Antibody Fv variants against a Prevotellaceae S23 ribosomal protein

The target, an S23 ribosomal protein from Prevotellaceae or possibly one domain of it: MNSKDYTFCFESIIAWQKAHAFVLLVYQITKLFPDEERFGLTSQFRRAAVSIEANIAEGYKKVGRQDKLRFMNIAQGSLEECRDYIILSRDLNYINRDQFHLLYDSITEASKLLNAYCNGIINNRALEQKI

The starting Fv: VH: EVQLVQSGAEVKKPGESLKISCKGSGYTSDYWTTGWVRQMPGKGLEWMGIIYVHDNDIRYSPSFQGQVTISADKSITTAYLQWSSLKASDTAMYYCARRPAITEFDNSLLWGQGTLVTVSS VL: DIVMTQTPLSSPVTLGQPASISCRSSQSLVDEFGYNFLSWLQQRPGQPPRLLIYEGSNRKSGVPDRFSGSGAGTDFTLKISRVEAEDVGVYYCMQEFQHPHTFGGGTKVEIK

The predicted pose of the binder on its target:
Amino acid sequence: MNSKDYTFCFESIIAWQKAHAFVLLVYQITKLFPDEERFGLTSQFRRAAVSIEANIAEGYKKVGRQDKLRFMNIAQGSLEECRDYIILSRDLNYINRDQFHLLYDSITEASKLLNAYCNGIINNRALEQKI
Amino acid sequence: EVQLVQSGAEVKKPGESLKISCKGSGYTSDYWTTGWVRQMPGKGLEWMGIIYVHDNDIRYSPSFQGQVTISADKSITTAYLQWSSLKASDTAMYYCARRPAITEFDNSLLWGQGTLVTVSS
Amino acid sequence: DIVMTQTPLSSPVTLGQPASISCRSSQSLVDEFGYNFLSWLQQRPGQPPRLLIYEGSNRKSGVPDRFSGSGAGTDFTLKISRVEAEDVGVYYCMQEFQHPHTFGGGTKVEIK
Repeated sequence: MNSKDYTFCFESIIAWQKAHAFVLLVYQITKLFPDEERFGLTSQFRRAAVSIEANIAEGYKKVGRQDKLRFMNIAQGSLEECRDYIILSRDLNYINRDQFHLLYDSITEASKLLNAYCNGIINNRALEQKI
Repeated sequence: EVQLVQSGAEVKKPGESLKISCKGSGYTSDYWTTGWVRQMPGKGLEWMGIIYVHDNDIRYSPSFQGQVTISADKSITTAYLQWSSLKASDTAMYYCARRPAITEFDNSLLWGQGTLVTVSS
Repeated sequence: DIVMTQTPLSSPVTLGQPASISCRSSQSLVDEFGYNFLSWLQQRPGQPPRLLIYEGSNRKSGVPDRFSGSGAGTDFTLKISRVEAEDVGVYYCMQEFQHPHTFGGGTKVEIK
């Protein structure tokens, strides 16, 4: 029996995997944010990050290319919202140099894979298995 | 109080293998790094390479590529530097240098106490 | 590889007098976001290196205020306003802007 045999749905999507890694990083780093941001930037940043992966997962179950792409577009929007929050967090001095680059590199990788996944849906299903 | 503790001094003969260690404490995530630095007797500092533990990304200086292996064991927050076949020219002090876990805002670069490796016939 | 050039190689200094160490990089160490990747290290005789200055000019906690770093881009300076006996050692600049990371050749500070 293979104890590492996961569900074969959205977890196999590389774009989802990269988005998920970014979400985990956001949660770890935002633990350092001031308590006054608990219902402000901390909450907003985490919500936007979770939205990226959640919309990838939801789009996976949709029938039809246009419906899948609608959810991917929502994920793309949330991703750019997170890029704004990374910059804001730097300018508020909530994150240091190394934390900024970890977040920026992670979100850039997620963005690259999400865009590739979108192109795969547009062109046909072959890219879903390679990204 | 974060400490880096390196394994003890080694006296070896050419051709022997060796694995030295750099252990840290107090980490709650995989987002630490460890660099390795050589200092030959009476000489300056030479960067050998680094491991980024969270994604197991290992980068070597061109001068050391293929000469050593860098690795880590996340479960005990330990990084390693390894030779398969030592040369007399590997006689040097070896330091590890580490950025702490990302859950701390500290802009520290921590250094181990050094491991003296002597390779002689 | 980014070449780090330190001057002077040796800086004998009378106690209480200033010391100044220059470090020049072969390319800028400032990224597109304005972060500086230059550090200054101190190695006292028989000891491992320790961090003095990070990101060009920021003093590490616990480092005396007689140490200061300045410069940006390719030209960096470490100053010791009044050298004390405990400041004897070798000082290195280090860049973490790109792999491989590289060090300057070192500057030996000693009391004459």

Residues are numbered sequentially along each chain, not by an antibody scheme. All structures and binding outcomes here were computed, and none was measured.

The modelled site was mostly helical. Heavy-chain CDR-H1 and CDR-H3 covered a largely hydrophobic patch formed by target L25, Q28, I29 and L102, and CDR-H3 also reached the target loop at I95 and N96. The light chain gathered around target R97 and laid aromatic rings against target F100, H101 and Y104. Each variant was built on and compared with the best design so far, the incumbent, initially the starting Fv.

1. The first variant combined heavy-chain S29T+F105I with light-chain F37P. Heavy-chain S29 had grazed target Q28, heavy-chain F105 had rested on target I95 and N96 with a backbone hydrogen bond to the latter, and light-chain F37 had met target R97 and H101. The predicted interaction suffered badly. No reliable pose emerged, though losing aromatic surface on both chains and putting proline into CDR-L1 were plausible costs.

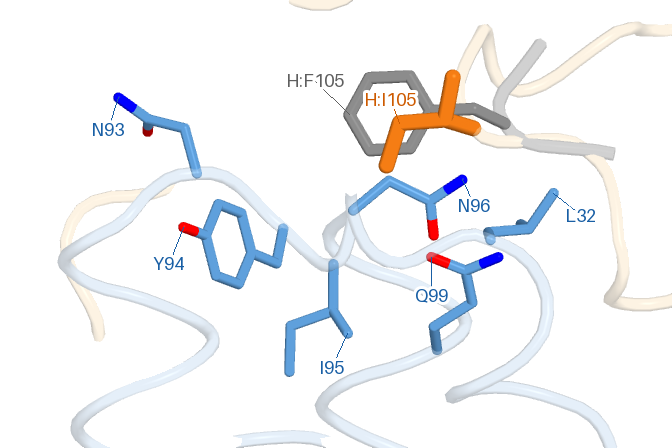
Heavy-chain F105I is shown with the old side chain in gray, the new one in orange and target residues, including I95 and N96, in blue. Throughout, dashed lines are the polar contacts of just the one model drawn; a bond that most other predictions lack is treated as absent in the text.

2. Heavy-chain F105H + light-chain F37Y changed the same phenylalanines, the first beside the target loop and the second against target R97 and H101. Under these mutations, predicted binding was far worse. The Fv could not be placed with confidence. Both replacements kept a ring but added polarity, so aromaticity alone may not have sufficed at one or both sites.

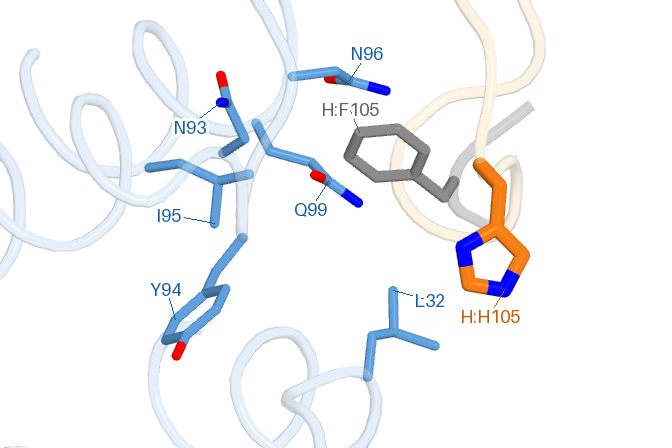
Heavy-chain F105H is shown beside target I95, N96 and Q99.

3. Heavy-chain S29Y+D106L replaced the serine at the edge of target Q28 and a CDR-H3 aspartate with no persistent target contact. The prediction amounted to a large setback. It gave no dependable pose, and the sparse original contacts did not explain the loss.

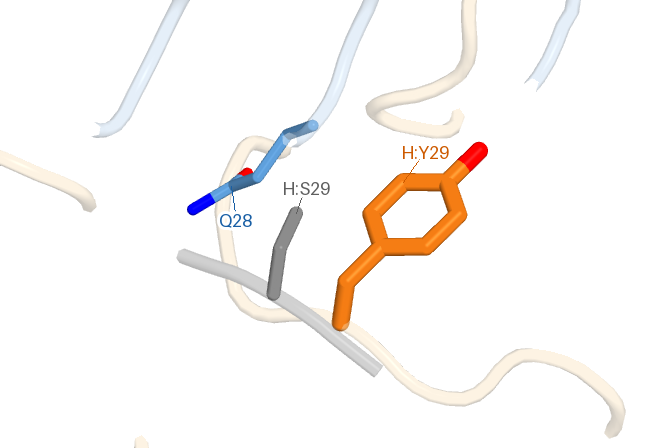
Heavy-chain S29Y is overlaid on the incumbent's pose near target Q28.

4. Light-chain F33V shortened a CDR-L1 side chain that had lain against target F100, H101 and Y104. According to the prediction, this variant bound far worse than the incumbent. Its contacts could not be assigned, but the mutation stood alone, and a small branched valine probably could not cover the aromatic patch as phenylalanine had.

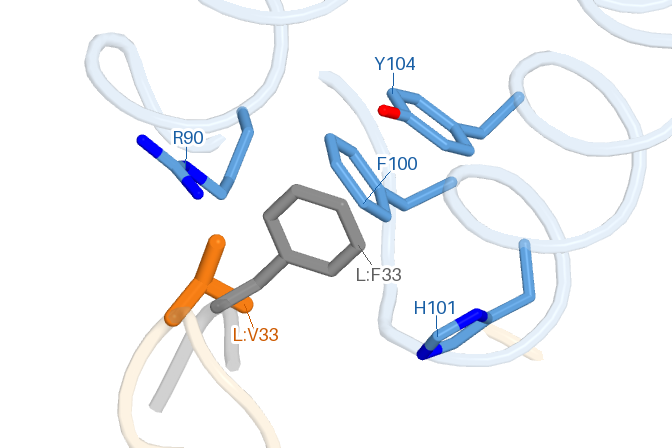
Light-chain F33V is overlaid on the incumbent's pose with target F100, H101 and Y104.

5. Heavy-chain R99L+A101L+F105E reworked CDR-H3. R99 had formed a salt bridge with target D98 while close to the like charge of target R97, A101 had lacked a steady partner, and F105 had leaned on the target loop. Against the target, this made for a better predicted binder, and it became the incumbent. Heavy-chain L99 now touched target D98, heavy-chain L101 met target L102, and heavy-chain E105 only brushed target N96. The backbone hydrogen bond to target Q99 passed from heavy-chain I102 to T103, and that isoleucine also left target L102. The new leucine pairing offered a plausible hydrophobic gain, but no mutation could be credited separately.

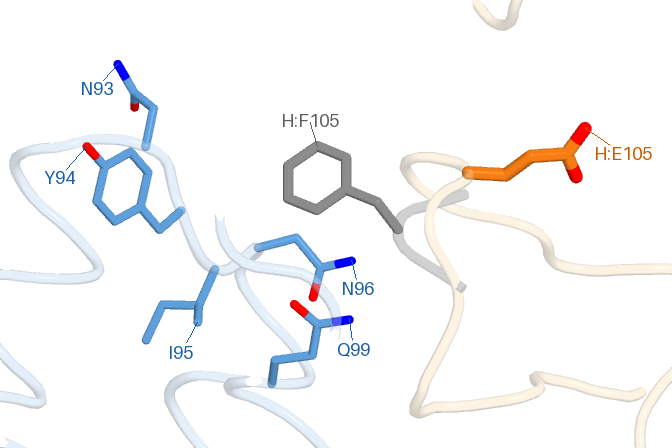
Heavy-chain F105E is shown beside target I95, N96 and Q99.

6. Heavy-chain E105L came with light-chain D31Q+Y35Q. The glutamate had skimmed target N96, while light-chain D31 had hydrogen-bonded to target H101 and light-chain Y35 had spanned target R90, R97 and F100. With this combination, modelled binding got much worse. There was no trustworthy pose, but glutamine would be a poor substitute for a broad tyrosine ring, and lengthening the aspartate could have spoiled its hydrogen bond.

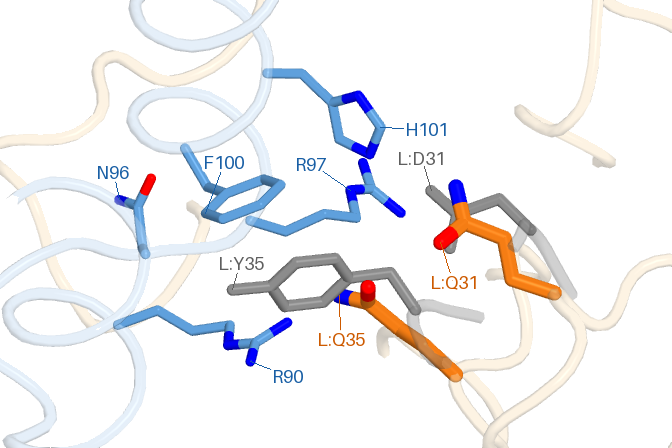
Light-chain D31Q+Y35Q is overlaid on the incumbent's pose with target R90, R97, F100 and H101.

7. Light-chain Y35E+E96D altered that same tyrosine and the CDR-L3 glutamate that had formed a salt bridge with target R97. The computed interaction suffered heavily, leaving the pose uncertain. A negative charge near the target's arginines might seem attractive, but it may not have repaid the lost ring, and the shorter aspartate could also have strained the salt bridge.

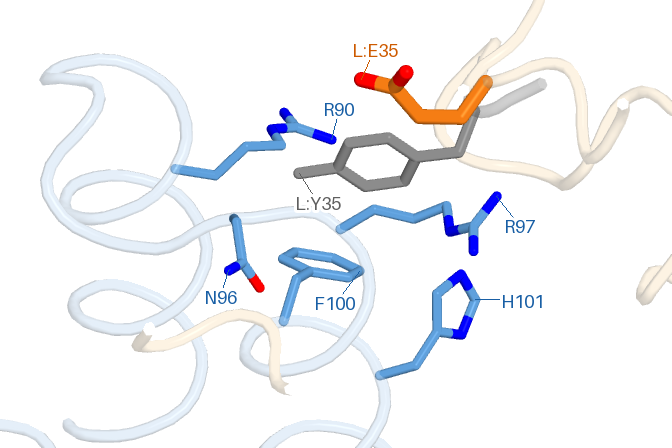
Light-chain Y35E is overlaid on the incumbent's pose among target R90, R97 and F100.

8. Heavy-chain Y31K+T103L was paired with light-chain E55L. The CDR-H1 tyrosine had covered target L25 and L102, the threonine had made the backbone hydrogen bond to target Q99, and the CDR-L2 glutamate had lain against target R97. Under these mutations, binding was expected to be far worse. No convincing complex resulted. Placing a charge against leucines and removing an acid beside an arginine were both possible penalties.

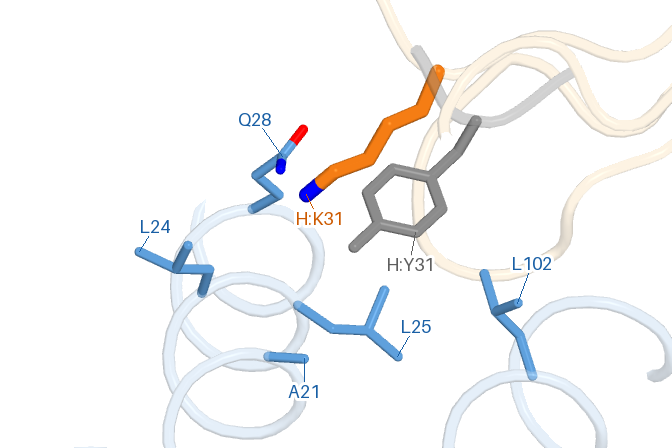
Heavy-chain Y31K is overlaid on the incumbent's pose with target L25, Q28 and L102.

9. Heavy-chain L101H exchanged only the leucine that had met target L102. In sum, it was a large predicted setback, with no well-defined pose. Alanine had been tolerated here in the starting Fv, so beyond losing a hydrophobic contact, the variant probably paid for putting a bulky polar ring in a nonpolar spot.

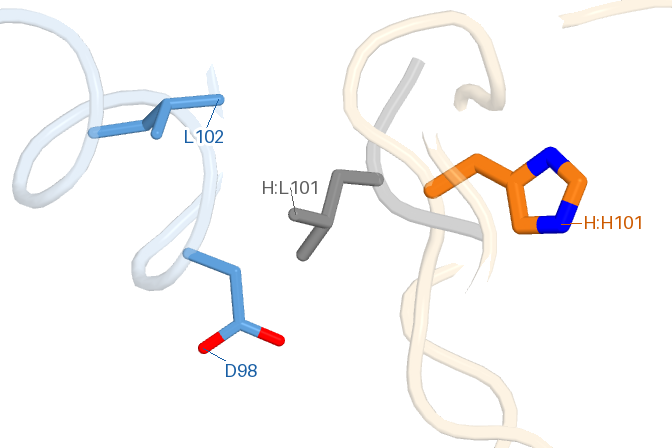
Heavy-chain L101H is shown with target D98 and L102.

10. Heavy-chain D106R reversed the charge of a residue that by now made glancing contact with target N96. The prediction had this variant binding better than the incumbent, which it replaced. The arginine lay along target N96 and hydrogen-bonded to the backbone of target N93 and I95. Heavy-chain E105 gained a backbone hydrogen bond to target N96, while light-chain F33 lost touch with target H101. Arginine's reach and its ability to donate hydrogen bonds to loop carbonyls likely explained the gain, as neither aspartate nor the leucine tried earlier offers these.

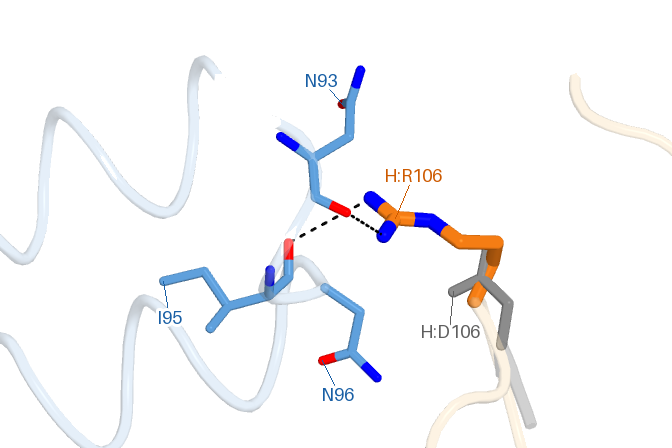
Heavy-chain D106R is shown with target N93, I95 and N96.

11. Heavy-chain N107H accompanied light-chain F33L+E96R. The asparagine had just reached target R97, the phenylalanine had contacted target F100 and Y104, and the glutamate had paired with target R97. Together they made for a far worse binder in the calculation. The pose was unresolved, but turning a salt bridge into facing positive charges was a likely liability, as was losing the ring.

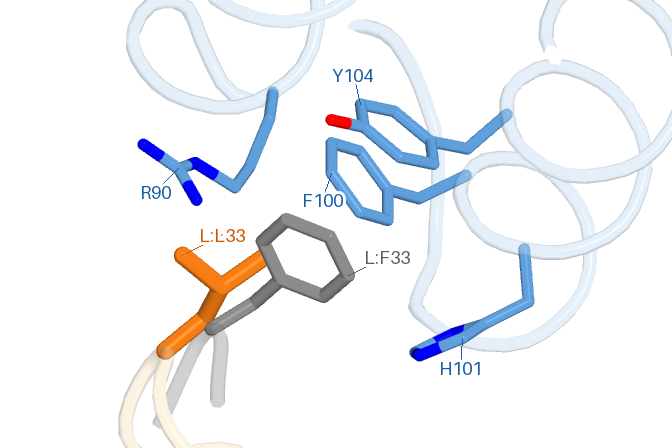
Light-chain F33L is overlaid on the incumbent's pose with target F100, H101 and Y104.

12. Heavy-chain I102D was combined with light-chain F37E+E55Y. The isoleucine had sat against target Q28 and L32, the phenylalanine against target R97 and H101, and the glutamate against target R97. Here predicted binding got much worse, and no credible arrangement was found. Burying carboxylates where nonpolar side chains had been was probably costly, and the tyrosine may have crowded target R97.

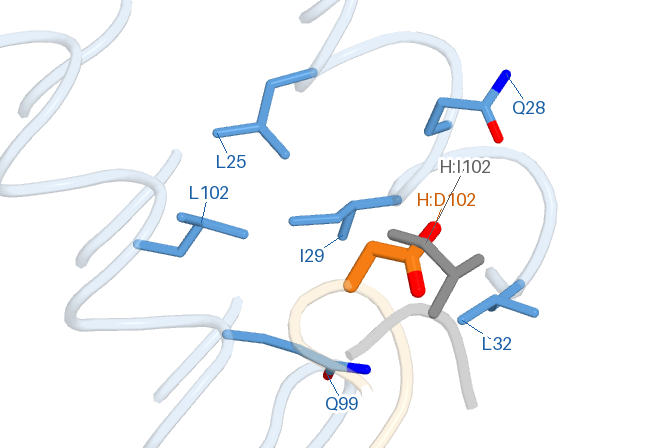
Heavy-chain I102D is overlaid on the incumbent's pose near target Q28, I29 and L32.

13. Heavy-chain I102L + light-chain Y35W changed that isoleucine again, along with the tyrosine that now touched target R90, R97, F100 and H101. The modelled interaction suffered, plainly though not drastically. The leucine kept target Q28 but traded target L32 for I29. The tryptophan retained the tyrosine's partners and added target N96, to which heavy-chain R106 gained a backbone hydrogen bond. These contacts did not account for the decline, although a subtly poorer fit was possible.

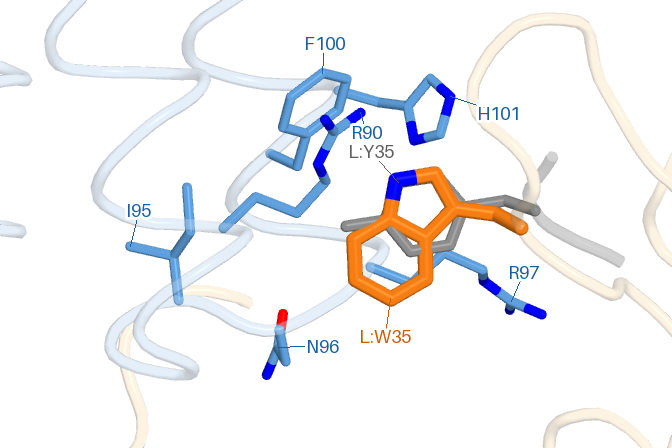
Light-chain Y35W is shown among target R90, N96, R97, F100 and H101.

14. Heavy-chain T103Q joined light-chain F33V+E96D. The old residues had supplied, respectively, a backbone hydrogen bond to target Q99, a ring against target F100 and Y104, and the salt bridge to target R97. Under these mutations, computed binding was far worse. The pose shifted, with the glutamine only skimming target L32 and Q99 and the valine holding target F100 but not Y104. The aspartate kept the salt bridge but sat near the like charge of target D98. Heavy-chain E105 also lost its bond to target N96, and light-chain Y35 its contact with target H101. Thinner packing and charge repulsion may both have contributed.

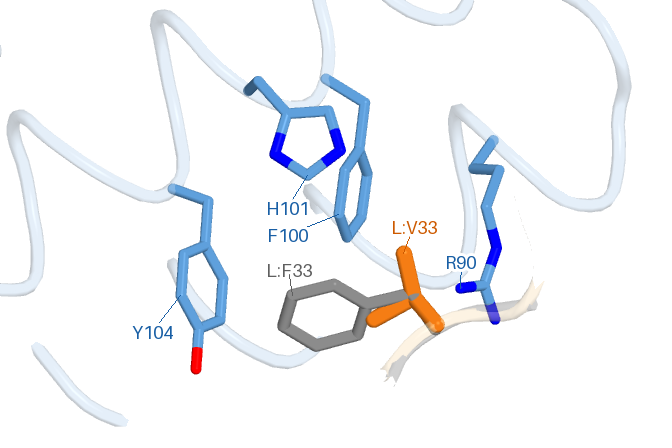
Light-chain F33V is shown with target F100, H101 and Y104.

15. Heavy-chain L99R+E104R restored the starting arginine where leucine had touched target D98, and replaced a glutamate lying against target L32. The predicted result was an improvement, and the variant became the incumbent. Heavy-chain R99 kept the contact with target D98 and regained the salt bridge, despite nearby target R97, while heavy-chain R104 stayed against target L32. The salt bridge may have helped, but the mutations were not separated, and variant 5 had improved while losing it.

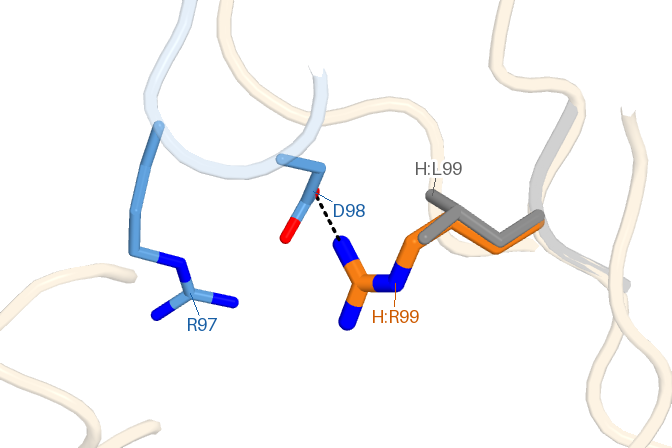
Heavy-chain L99R is shown with target R97 and D98.

Variant 15 was the best overall, with a confidently modelled interface and far better predicted binding than the start. It carried heavy-chain A101L+E104R+F105E+D106R and an unchanged light chain.

The final Fv: VH: EVQLVQSGAEVKKPGESLKISCKGSGYTSDYWTTGWVRQMPGKGLEWMGIIYVHDNDIRYSPSFQGQVTISADKSITTAYLQWSSLKASDTAMYYCARRPLITRERNSLLWGQGTLVTVSS VL: DIVMTQTPLSSPVTLGQPASISCRSSQSLVDEFGYNFLSWLQQRPGQPPRLLIYEGSNRKSGVPDRFSGSGAGTDFTLKISRVEAEDVGVYYCMQEFQHPHTFGGGTKVEIK

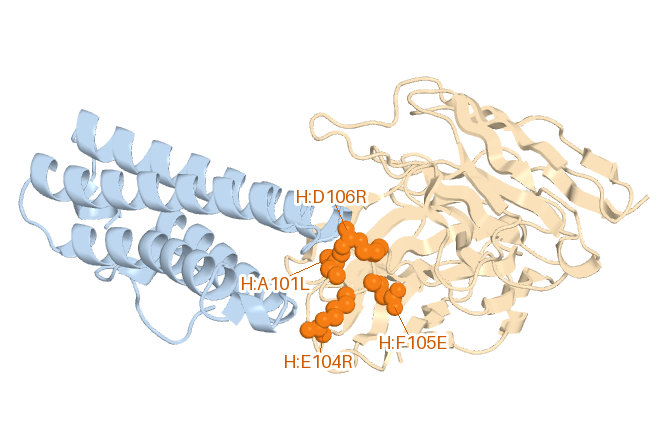
The final complex is shown with the target in pale blue, the Fv in pale orange and the side chains that differ from the start as orange spheres.

For this target, the predictions favored a light chain with aromatic rings at F33, Y35 and F37, set against target R90, R97, F100, H101 and Y104. Acids completed that surface, with light-chain E55 and E96 beside target R97 and light-chain D31 bonded to target H101. On the heavy chain they favored hydrophobic surface at Y31, L101 and I102, facing target L25, Q28, L32 and L102, and a long hydrogen-bond donor at R106 for the target loop. The best design also placed heavy-chain R99 at target D98 and heavy-chain R104 at target L32, with CDR-H3 making backbone hydrogen bonds to target N96 and Q99.

The clearest preferences, each tested alone, were phenylalanine over valine at light-chain 33, leucine over histidine at heavy-chain 101, and arginine over aspartate at heavy-chain 106. Less directly, the combined variants argued against removing the other light-chain rings, putting charge at heavy-chain 31 or 102, and shortening or reversing the light-chain acid paired with target R97.